Design review of a helical minibinder against human Hikeshi

The binder covered a patch of human Hikeshi (HIKESHI) where the N-terminus, several strands and their neighbouring loops meet. The patch had a hydrophobic centre, bordered by an acidic turn and by a proline-containing loop with exposed backbone groups.

Target sequence: MFGCLVAGRLVQTAAQQVAEDKFVFDLPDYESINHVVVFMLGTIPFPEGMGGSVYFSYPDSNGMPVWQLLGFVTNGKPSAIFKISGLKSGEGSQHPFGAMNIVRTPSVAQIGISVELLDSMAQQTPVGNAAVSSVDSFTQFTQKMLDNFYNFASSFAVSQAQMTPSPSEMFIPANVVLKWYENFQRRLAQNPLFW

Starting binder, 83 residues: SVEELAEEIRLALEYVQRIYEYAKKLLEQGDVEKALRRLQLAYKWAKIALERAQELGLTELIEEAQELIQQIEELMEKIRESQ

Structure prediction before any mutation:
């Protein structure tokens, strides 16, 4: 049914059912999370005419849950990336002194999925620009990876005019692919989102 | 893998079972309309789970889904007869 992914964490695939039509994933250490992916695993879709409203919940200064609509997942759009970094405001919470929170207590946020009629979902408005298209993000990553590879490899190209047999052909030294792979891995290890 | 797909189907049937039990509780409380909406949701998902289990030849899950579907249908028919 549902999946939830945070970069650098294991995929969650076993949502807790908190009501007949409401499902939850826990997000421990949520203050370190910038983006979350919510998706359908694909074996069990939504019933016809239904979809999922996706919410983010974090505890306020009183420990009470604050729910914010991030966006939607449907059978027609079965995955979405949501930005949550701007939604985790706890520092500006209504602390009695208005001062900085010197002691930070670890807390667990939640991703909630409410199974609803598509017509009902159409009347809801997500907060800010929380939703990021997963297709657009994957396409952008793929395009940047291809551009990076092409630019790297082509910088090592030699004209066949610099070689004896066939001047119209271009050649790439055999180690260029390895050099590209090592460089891309190093950059990705330094910043998993450098793309 | 077939094992990961089977686990997804099993989890869905667990969700359906809980919806069914809650619908029975709603009927005991006299909340017939709420119970019927829960049963309709449970029925739709149970039918999808049966379809997926049949496509994968998962005999145990087929039997579990068929039993749940029968229970849901019987309860919905009981509601119709009492109205």
């Amino acid at each position: 049914m549902f999946g939830c992914l945070v970069a650098g964490r294991l995929v969650q695939t076993a949502a807790q059912q908190v009501a007949e039509d409401k499902f939850v994933f826990d997000l421990p250490d949520y203050e370190s999370i910038n983006h979350v992916v919510v998706f359908m695993l694909g074996t069990i879709p939504f019933p016809e005419g239904m979809g999922g409203s996706v919410y983010f919940s974090y505890p306020d200064s009183n420990g009470m849950p604050v729910w914010q609509l991030l966006g939607f997942v449907t059978n027609g759009k079965p995955s979405a990336i949501f930005k949550i970094s701007g939604l985790k405001s706890g520092e500006g919470s209504q602390h009695p002194f208005g001062a900085m929170n010197i002691v930070r207590t670890p807390s667990v946020a939640q991703i909630g999925i409410s199974v609803e009629l598509l017509d009902s979902m159409a009347q809801q408005t997500p907060v800010g620009n929380a939703a990021v298209s997963s297709v657009d993000s994957f396409t952008q990553f793929t395009q940047k990876m291809l551009d990076n590879f092409y630019n790297f490899a082509s910088s090592f190209a030699v004209s066949q005019a610099q070689m004896t047999p066939s001047p119209s052909e271009m050649f790439i030294p055999a180690n260029v692919v390895l050099k590209w792979y090592e460089n891309f891995q190093r950059r990705l290890a330094q910043n998993p989102l450098f793309w | 893998s077939v094992e990961e797909l089977a686990e997804e189907i099993r989890l869905a049937l667990e969700y359906v079972q809980r919806i069914y039990e809650y619908a029975k509780k709603l009927l005991e409380q006299g909340d017939v309309e709420k119970a019927l909406r829960r049963l309709q949701l449970a029925y739709k998902w149970a039918k999808i789970a049966l379809e997926r289990a049949q496509e994968l030849g998962l005999t145990e899950l087929i039997e579990e889904a068929q039993e749940l579907i029968q229970q849901i249908e019987e309860l919905m028919e009981k509601i119709r007869e009492s109205q």

All structures and binding outcomes here were computed, and none was measured.

In the starting model, binder Tyr15 on the first helix and Trp45 on the second lay against target Met1 and Phe23. Binder Glu8 and Arg52 hydrogen-bonded to the loop around target Thr43, while binder Ile19, Tyr22 and Arg38 surrounded target Glu20. Each mutant was built on and compared with the baseline, meaning the best design so far.

The predicted verdict on binder Ile19 to Arg was greatly reduced binding. Ile19 had rested against target Glu20, and with arginine there the binder could not be placed reliably. A positive charge might seem a natural partner for Glu20, but this position may have been too enclosed for a long, charged side chain. The starting design remained the baseline.

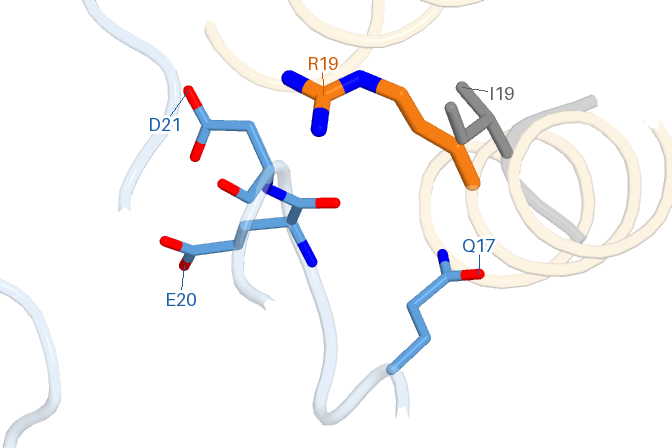
Binder Ile19 to Arg is shown near target Gln17, Glu20 and Asp21, with the old side chain gray, the new one orange and target residues blue. Only one of the repeated predictions is pictured each time, with dashes for its possible hydrogen bonds; the text follows the consensus of the predictions, so the two can differ.

Under binder Ile19 to Met and Tyr22 to Arg, the modelled interface became neither appreciably stronger nor weaker. Met19 kept the contact with target Glu20, Arg22 lay against target Ala19 instead of Glu20, and binder Trp45 lost its hydrogen bond to the backbone of target Pro45. Position 19 apparently accepted another nonpolar side chain, but the pair was not kept.

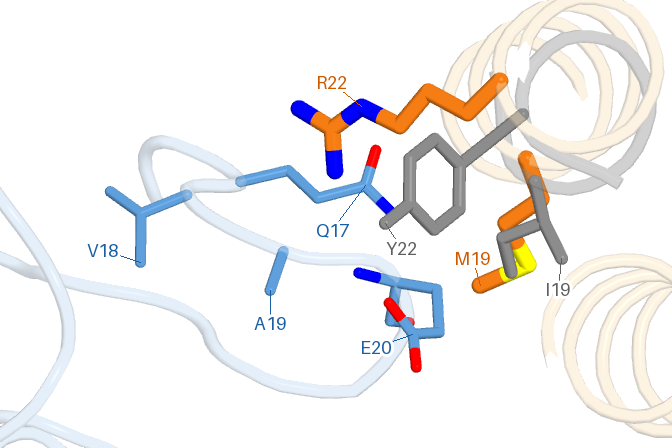
Binder Ile19 to Met and Tyr22 to Arg are shown with target Gln17, Val18, Ala19 and Glu20.

With binder Trp45 to Met and Arg52 to His, predicted affinity stood far below the baseline, and both were discarded. Trp45 had touched target Met1, Phe23, Pro47 and Val115 and bonded to the Pro45 backbone, while Arg52 had bonded to the backbone of target Thr43. The mutant gave no dependable binding geometry. The smaller replacements probably could not reproduce that packing and bonding, although their separate costs were unknown.

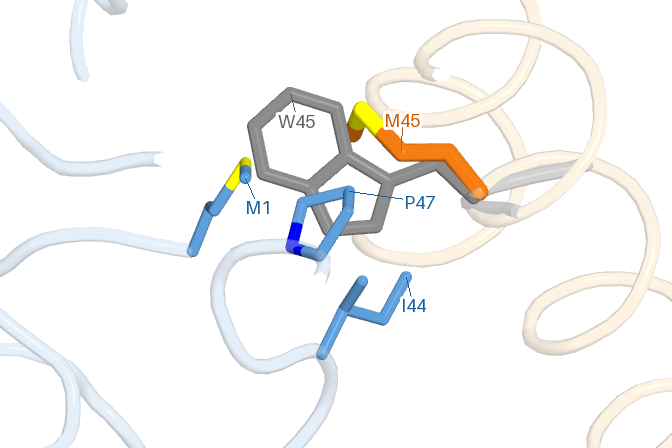
Binder Trp45 to Met is shown near target Met1, Ile44 and Pro47, with the old binder laid onto the new pose.

For binder Glu14 to Tyr with Tyr22 to Arg, computed binding improved relative to the baseline. Position 14 had no lasting target contact before or after, and Arg22 only grazed target Gln17 through Glu20. Elsewhere, binder Arg18 gained a hydrogen bond to the backbone of target Gln17, and binder Leu41 reached target Glu20. The benefit may therefore have been indirect, and neither substitution could be credited alone. Both entered the baseline.

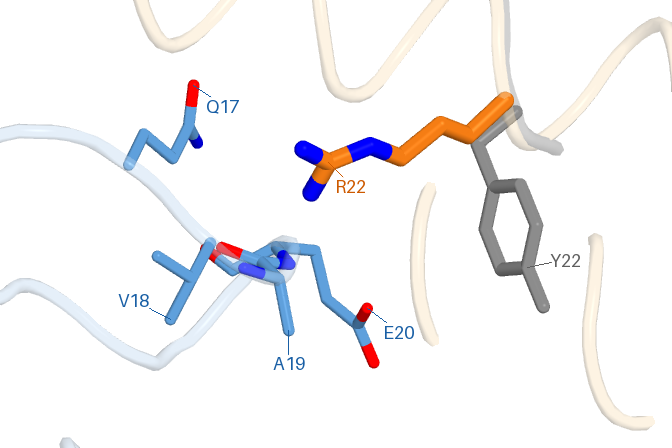
Binder Tyr22 to Arg is shown beside target Gln17, Val18, Ala19 and Glu20.

The binder substitutions Glu7 to Leu and Tyr14 to Glu compromised predicted affinity and were dropped. Position 7 stayed clear of the target, and Glu14 merely brushed target Gln17. Binder Arg18 lost its new bond to the Gln17 backbone, which may have contributed, but the contacts did not show which substitution was responsible.

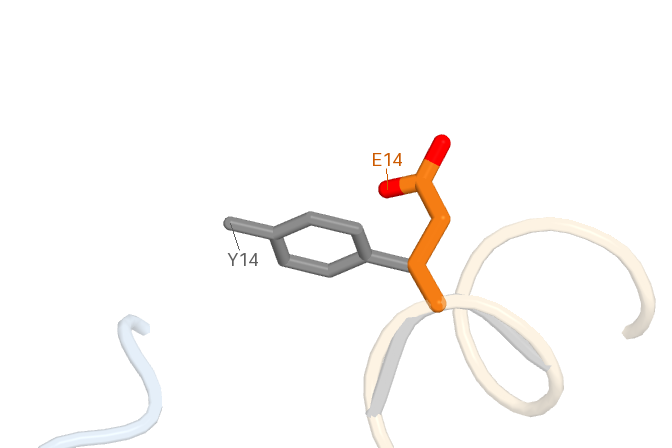
Binder Tyr14 to Glu is shown with the old binder laid onto the new pose and no target residue close enough to draw.

Once the binder acquired Leu11 to Tyr, the modelled complex was less stable. Both side chains lay against target Ala14, but neighbouring binder Ala12 lost contact with target Met1. The rigid ring plausibly nudged the helix away while adding no interaction of its own. The baseline kept Leu11.

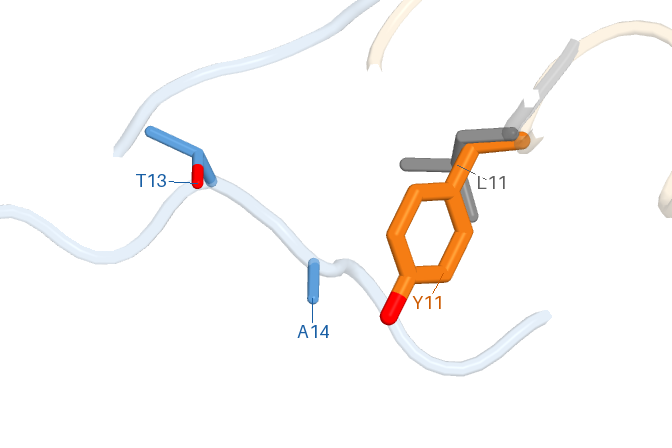
Binder Leu11 to Tyr is shown beside target Thr13 and Ala14.

The verdict on binder Leu11 to Met, Leu26 to Arg and Lys44 to Ala was improved predicted binding. Met11 and Ala44 preserved the contacts with target Ala14 and Pro47, respectively. Arg26 formed a salt bridge with target Glu20, where leucine had made no steady contact. Binder Arg38 switched its salt bridge from target Glu20 to Asp21, binder Arg22 settled against Glu20, and binder Leu41 traded Glu20 for target Pro47. Fuller pairing with the acidic turn was a reasonable explanation, though no substitution was isolated. All three were carried forward.

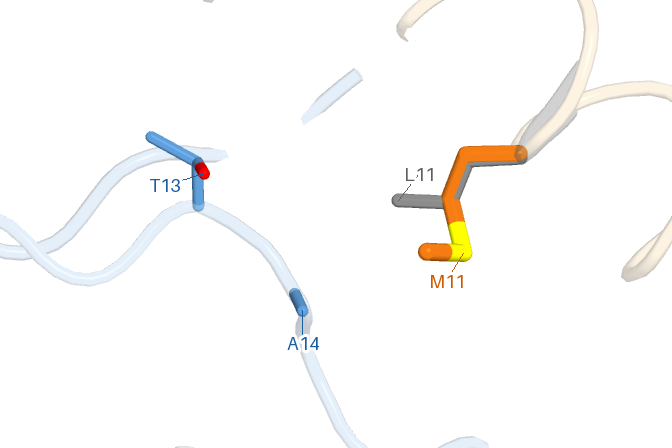
Binder Leu11 to Met is shown beside target Thr13 and Ala14.

Under binder Met11 to Arg and Ala44 to Arg, the computed interface became slightly stronger, and this mutant became the baseline. Arg11 still touched target Ala14 and added a hydrogen bond to the backbone of target Thr13. Arg44 likewise stayed on target Pro47 and reached the backbone of target Glu48. Arginine can pack with its stem while donating hydrogen bonds from its tip, which may have helped at either site.

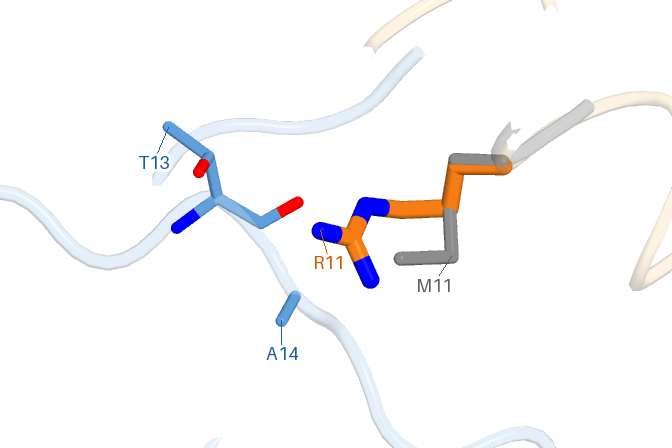
Binder Met11 to Arg is shown beside target Thr13 and Ala14.

With binder Arg26 to Leu and Arg37 to Trp, expected affinity was diminished versus the baseline. Leu26 gave up the salt bridge to target Glu20, while Trp37 met target Asp21 from a previously unengaged position. Binder Arg38 swung back from Asp21 to Glu20, binder Leu41 left Asp21, and binder Arg11 lost its bond to target Thr13. Poorer charge pairing at the turn was a possible cause. Neither substitution was retained.

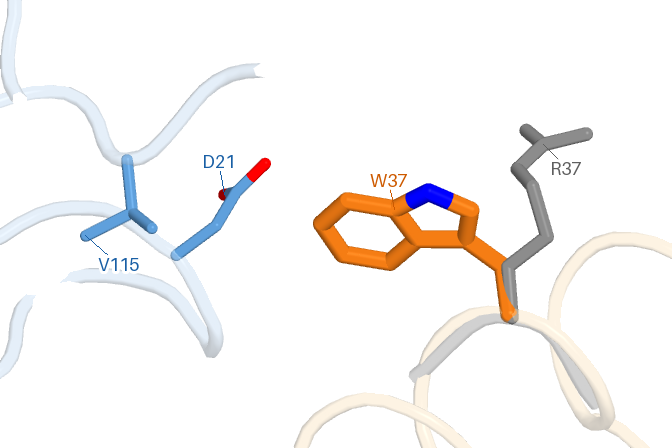
Binder Arg37 to Trp is shown with target Asp21 and Val115.

For binder Glu8 to Leu, predicted binding deteriorated sharply. Glu8 had hydrogen-bonded to the backbone of target Met1, Thr43 and Ile44 and to the Thr43 side chain. Leucine, whose side chain cannot form such bonds, only skimmed target Leu41 and Thr43. Binder Ile9 also left Thr43, and the binder's own Leu41 left target Asp21 and Met50. The carboxylate appeared to be an anchor, and new contacts elsewhere, including binder Trp45 on target Ile44, did not make up for it. Glu8 stayed.

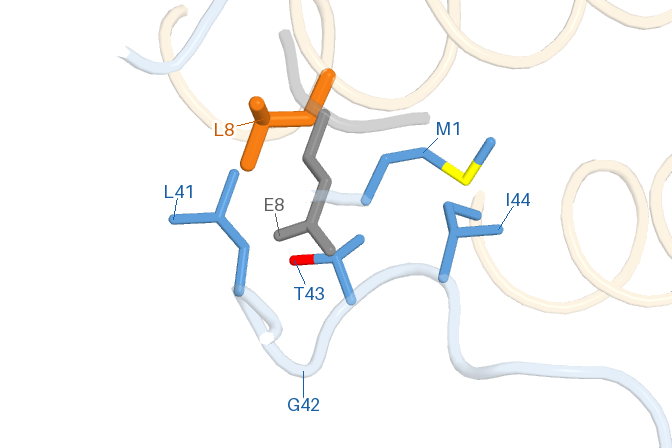
Binder Glu8 to Leu is shown among target Met1, Leu41, Gly42, Thr43 and Ile44.

The binder substitution Arg37 to Trp, made alone, compromised modelled affinity and was set aside. Trp37 again lay on target Asp21, binder Arg38 gained a salt bridge to target Glu20, and binder Arg11 again lost its bond to target Thr13. Binder Arg22 even gained hydrogen bonds to the backbone of target Gln17 and Ala19, so the contacts explained the decline poorly. Removing a positive charge near the acidic turn may have mattered. In any case, Trp37 was unfavourable even with Arg26 present.

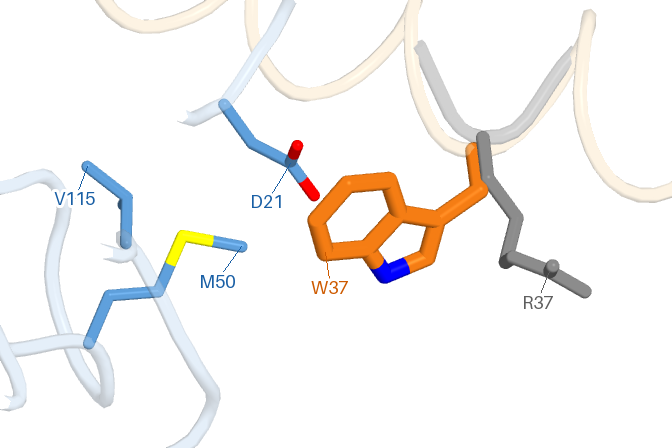
Binder Arg37 to Trp is shown with target Asp21, Met50 and Val115.

When the binder acquired Glu4 to Tyr, Tyr14 to Glu and Arg44 to Lys, the complex was predicted to be slightly more stable. Positions 4 and 14 had no persistent target contact in either form. Lys44 remained on target Pro47 but lacked arginine's bond to the target Glu48 backbone. The contacts did not account for this small gain, and all three substitutions passed into the baseline.

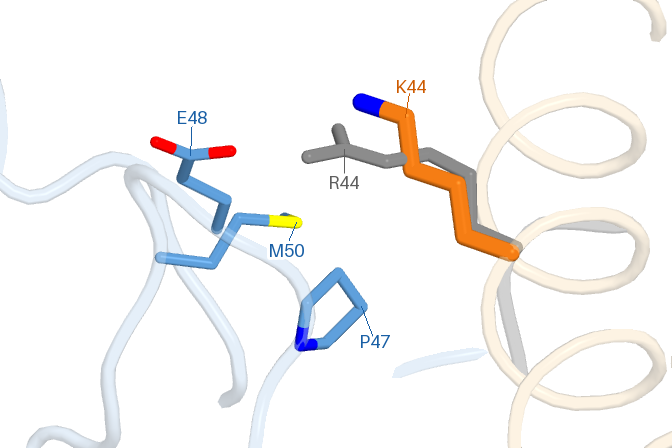
Binder Arg44 to Lys is shown near target Pro47, Glu48 and Met50.

The computed verdict on binder Arg22 to Trp was essentially unchanged binding. Arginine had touched target Ala19 and Glu20, and tryptophan extended that coverage to target Gln17 and Val18. Binder Arg11, Arg26 and Arg38 also gained packing, while binder Glu8 stopped packing against target Ile44. Extra coverage of this edge seemed to bring little net benefit, and Arg22 was kept.

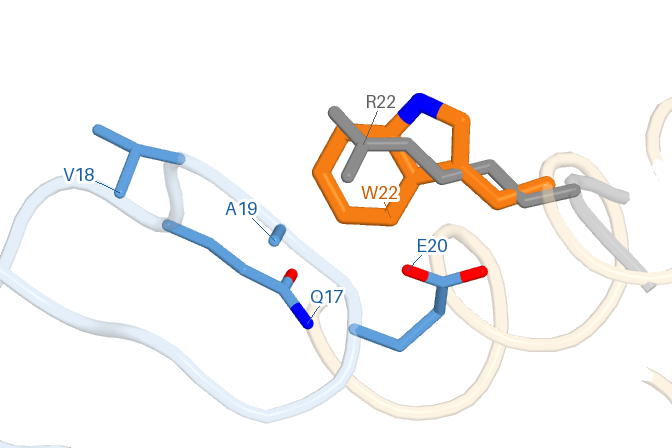
Binder Arg22 to Trp is shown beside target Gln17, Val18, Ala19 and Glu20.

Under binder Glu7 to Tyr, Arg38 to Ala and Ala49 to Val, the predicted interface was about as strong as before. Position 7 remained unengaged, and position 49 still only grazed target Ile44. Ala38 kept contact with target Glu20 but lost both the salt bridge to target Asp21 and a like-charge encounter with target Lys22, changes that may have offset each other. Binder Arg52 gained contact with Ile44, while binder Glu8 lost its packing against target Met1 and its bonds to the Thr43 and Ile44 backbone. The baseline did not change.

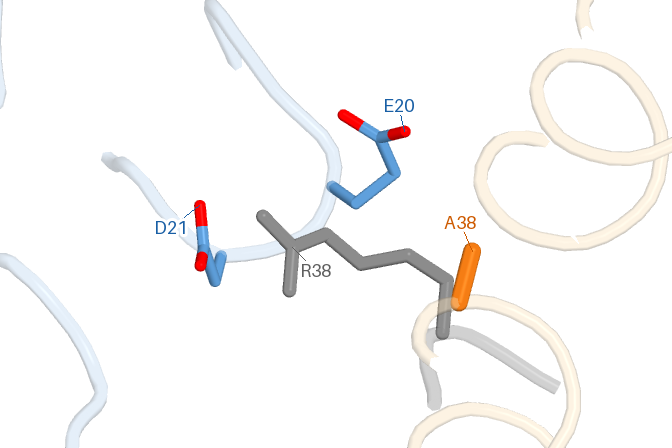
Binder Arg38 to Ala is shown beside target Glu20 and Asp21.

The best design overall was the twelfth mutant, predicted to bind far better than the start. It carried Glu4 to Tyr, Leu11 to Arg, Tyr22 to Arg and Leu26 to Arg, with positions 14 and 44 back at their original residues.

Final binder: SVEYLAEEIRRALEYVQRIYERAKKRLEQGDVEKALRRLQLAYKWAKIALERAQELGLTELIEEAQELIQQIEELMEKIRESQ

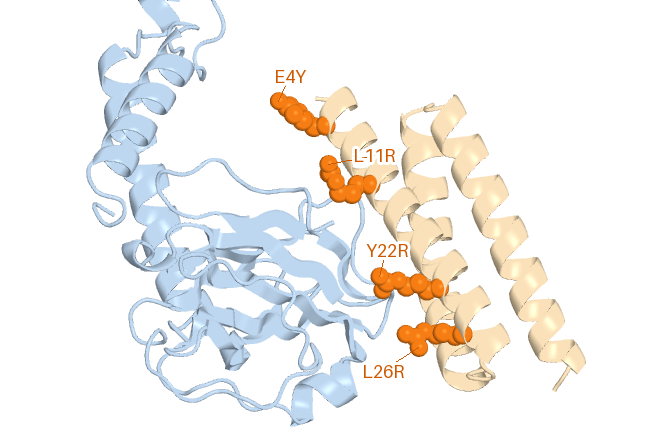
The whole final complex is shown with the target pale blue, the binder pale orange and side chains that differ from the start as orange spheres.

Taken together, the predictions favored a binder with a hydrogen-bonding glutamate at position 8, facing target Met1 and the Thr43 loop. They also favored keeping Trp45 on the hydrophobic centre and Arg52 on that loop, although these were tested only as a pair. Binder Ala12, Tyr15, Leu41 and Ile48 supplied further packing but were never varied. Binder position 19 suited a nonpolar side chain, and position 11 a flexible one, with arginine able to reach the backbone of target Thr13. Around target Glu20 and Asp21, the favored designs carried arginines, including the salt-bridging Arg26, although Arg22 and Arg38 appeared replaceable. The binder changes that the predictions argued against were leucine at 8, tyrosine at 11, arginine at 19, tryptophan at 37, and the joint loss of Trp45 and Arg52.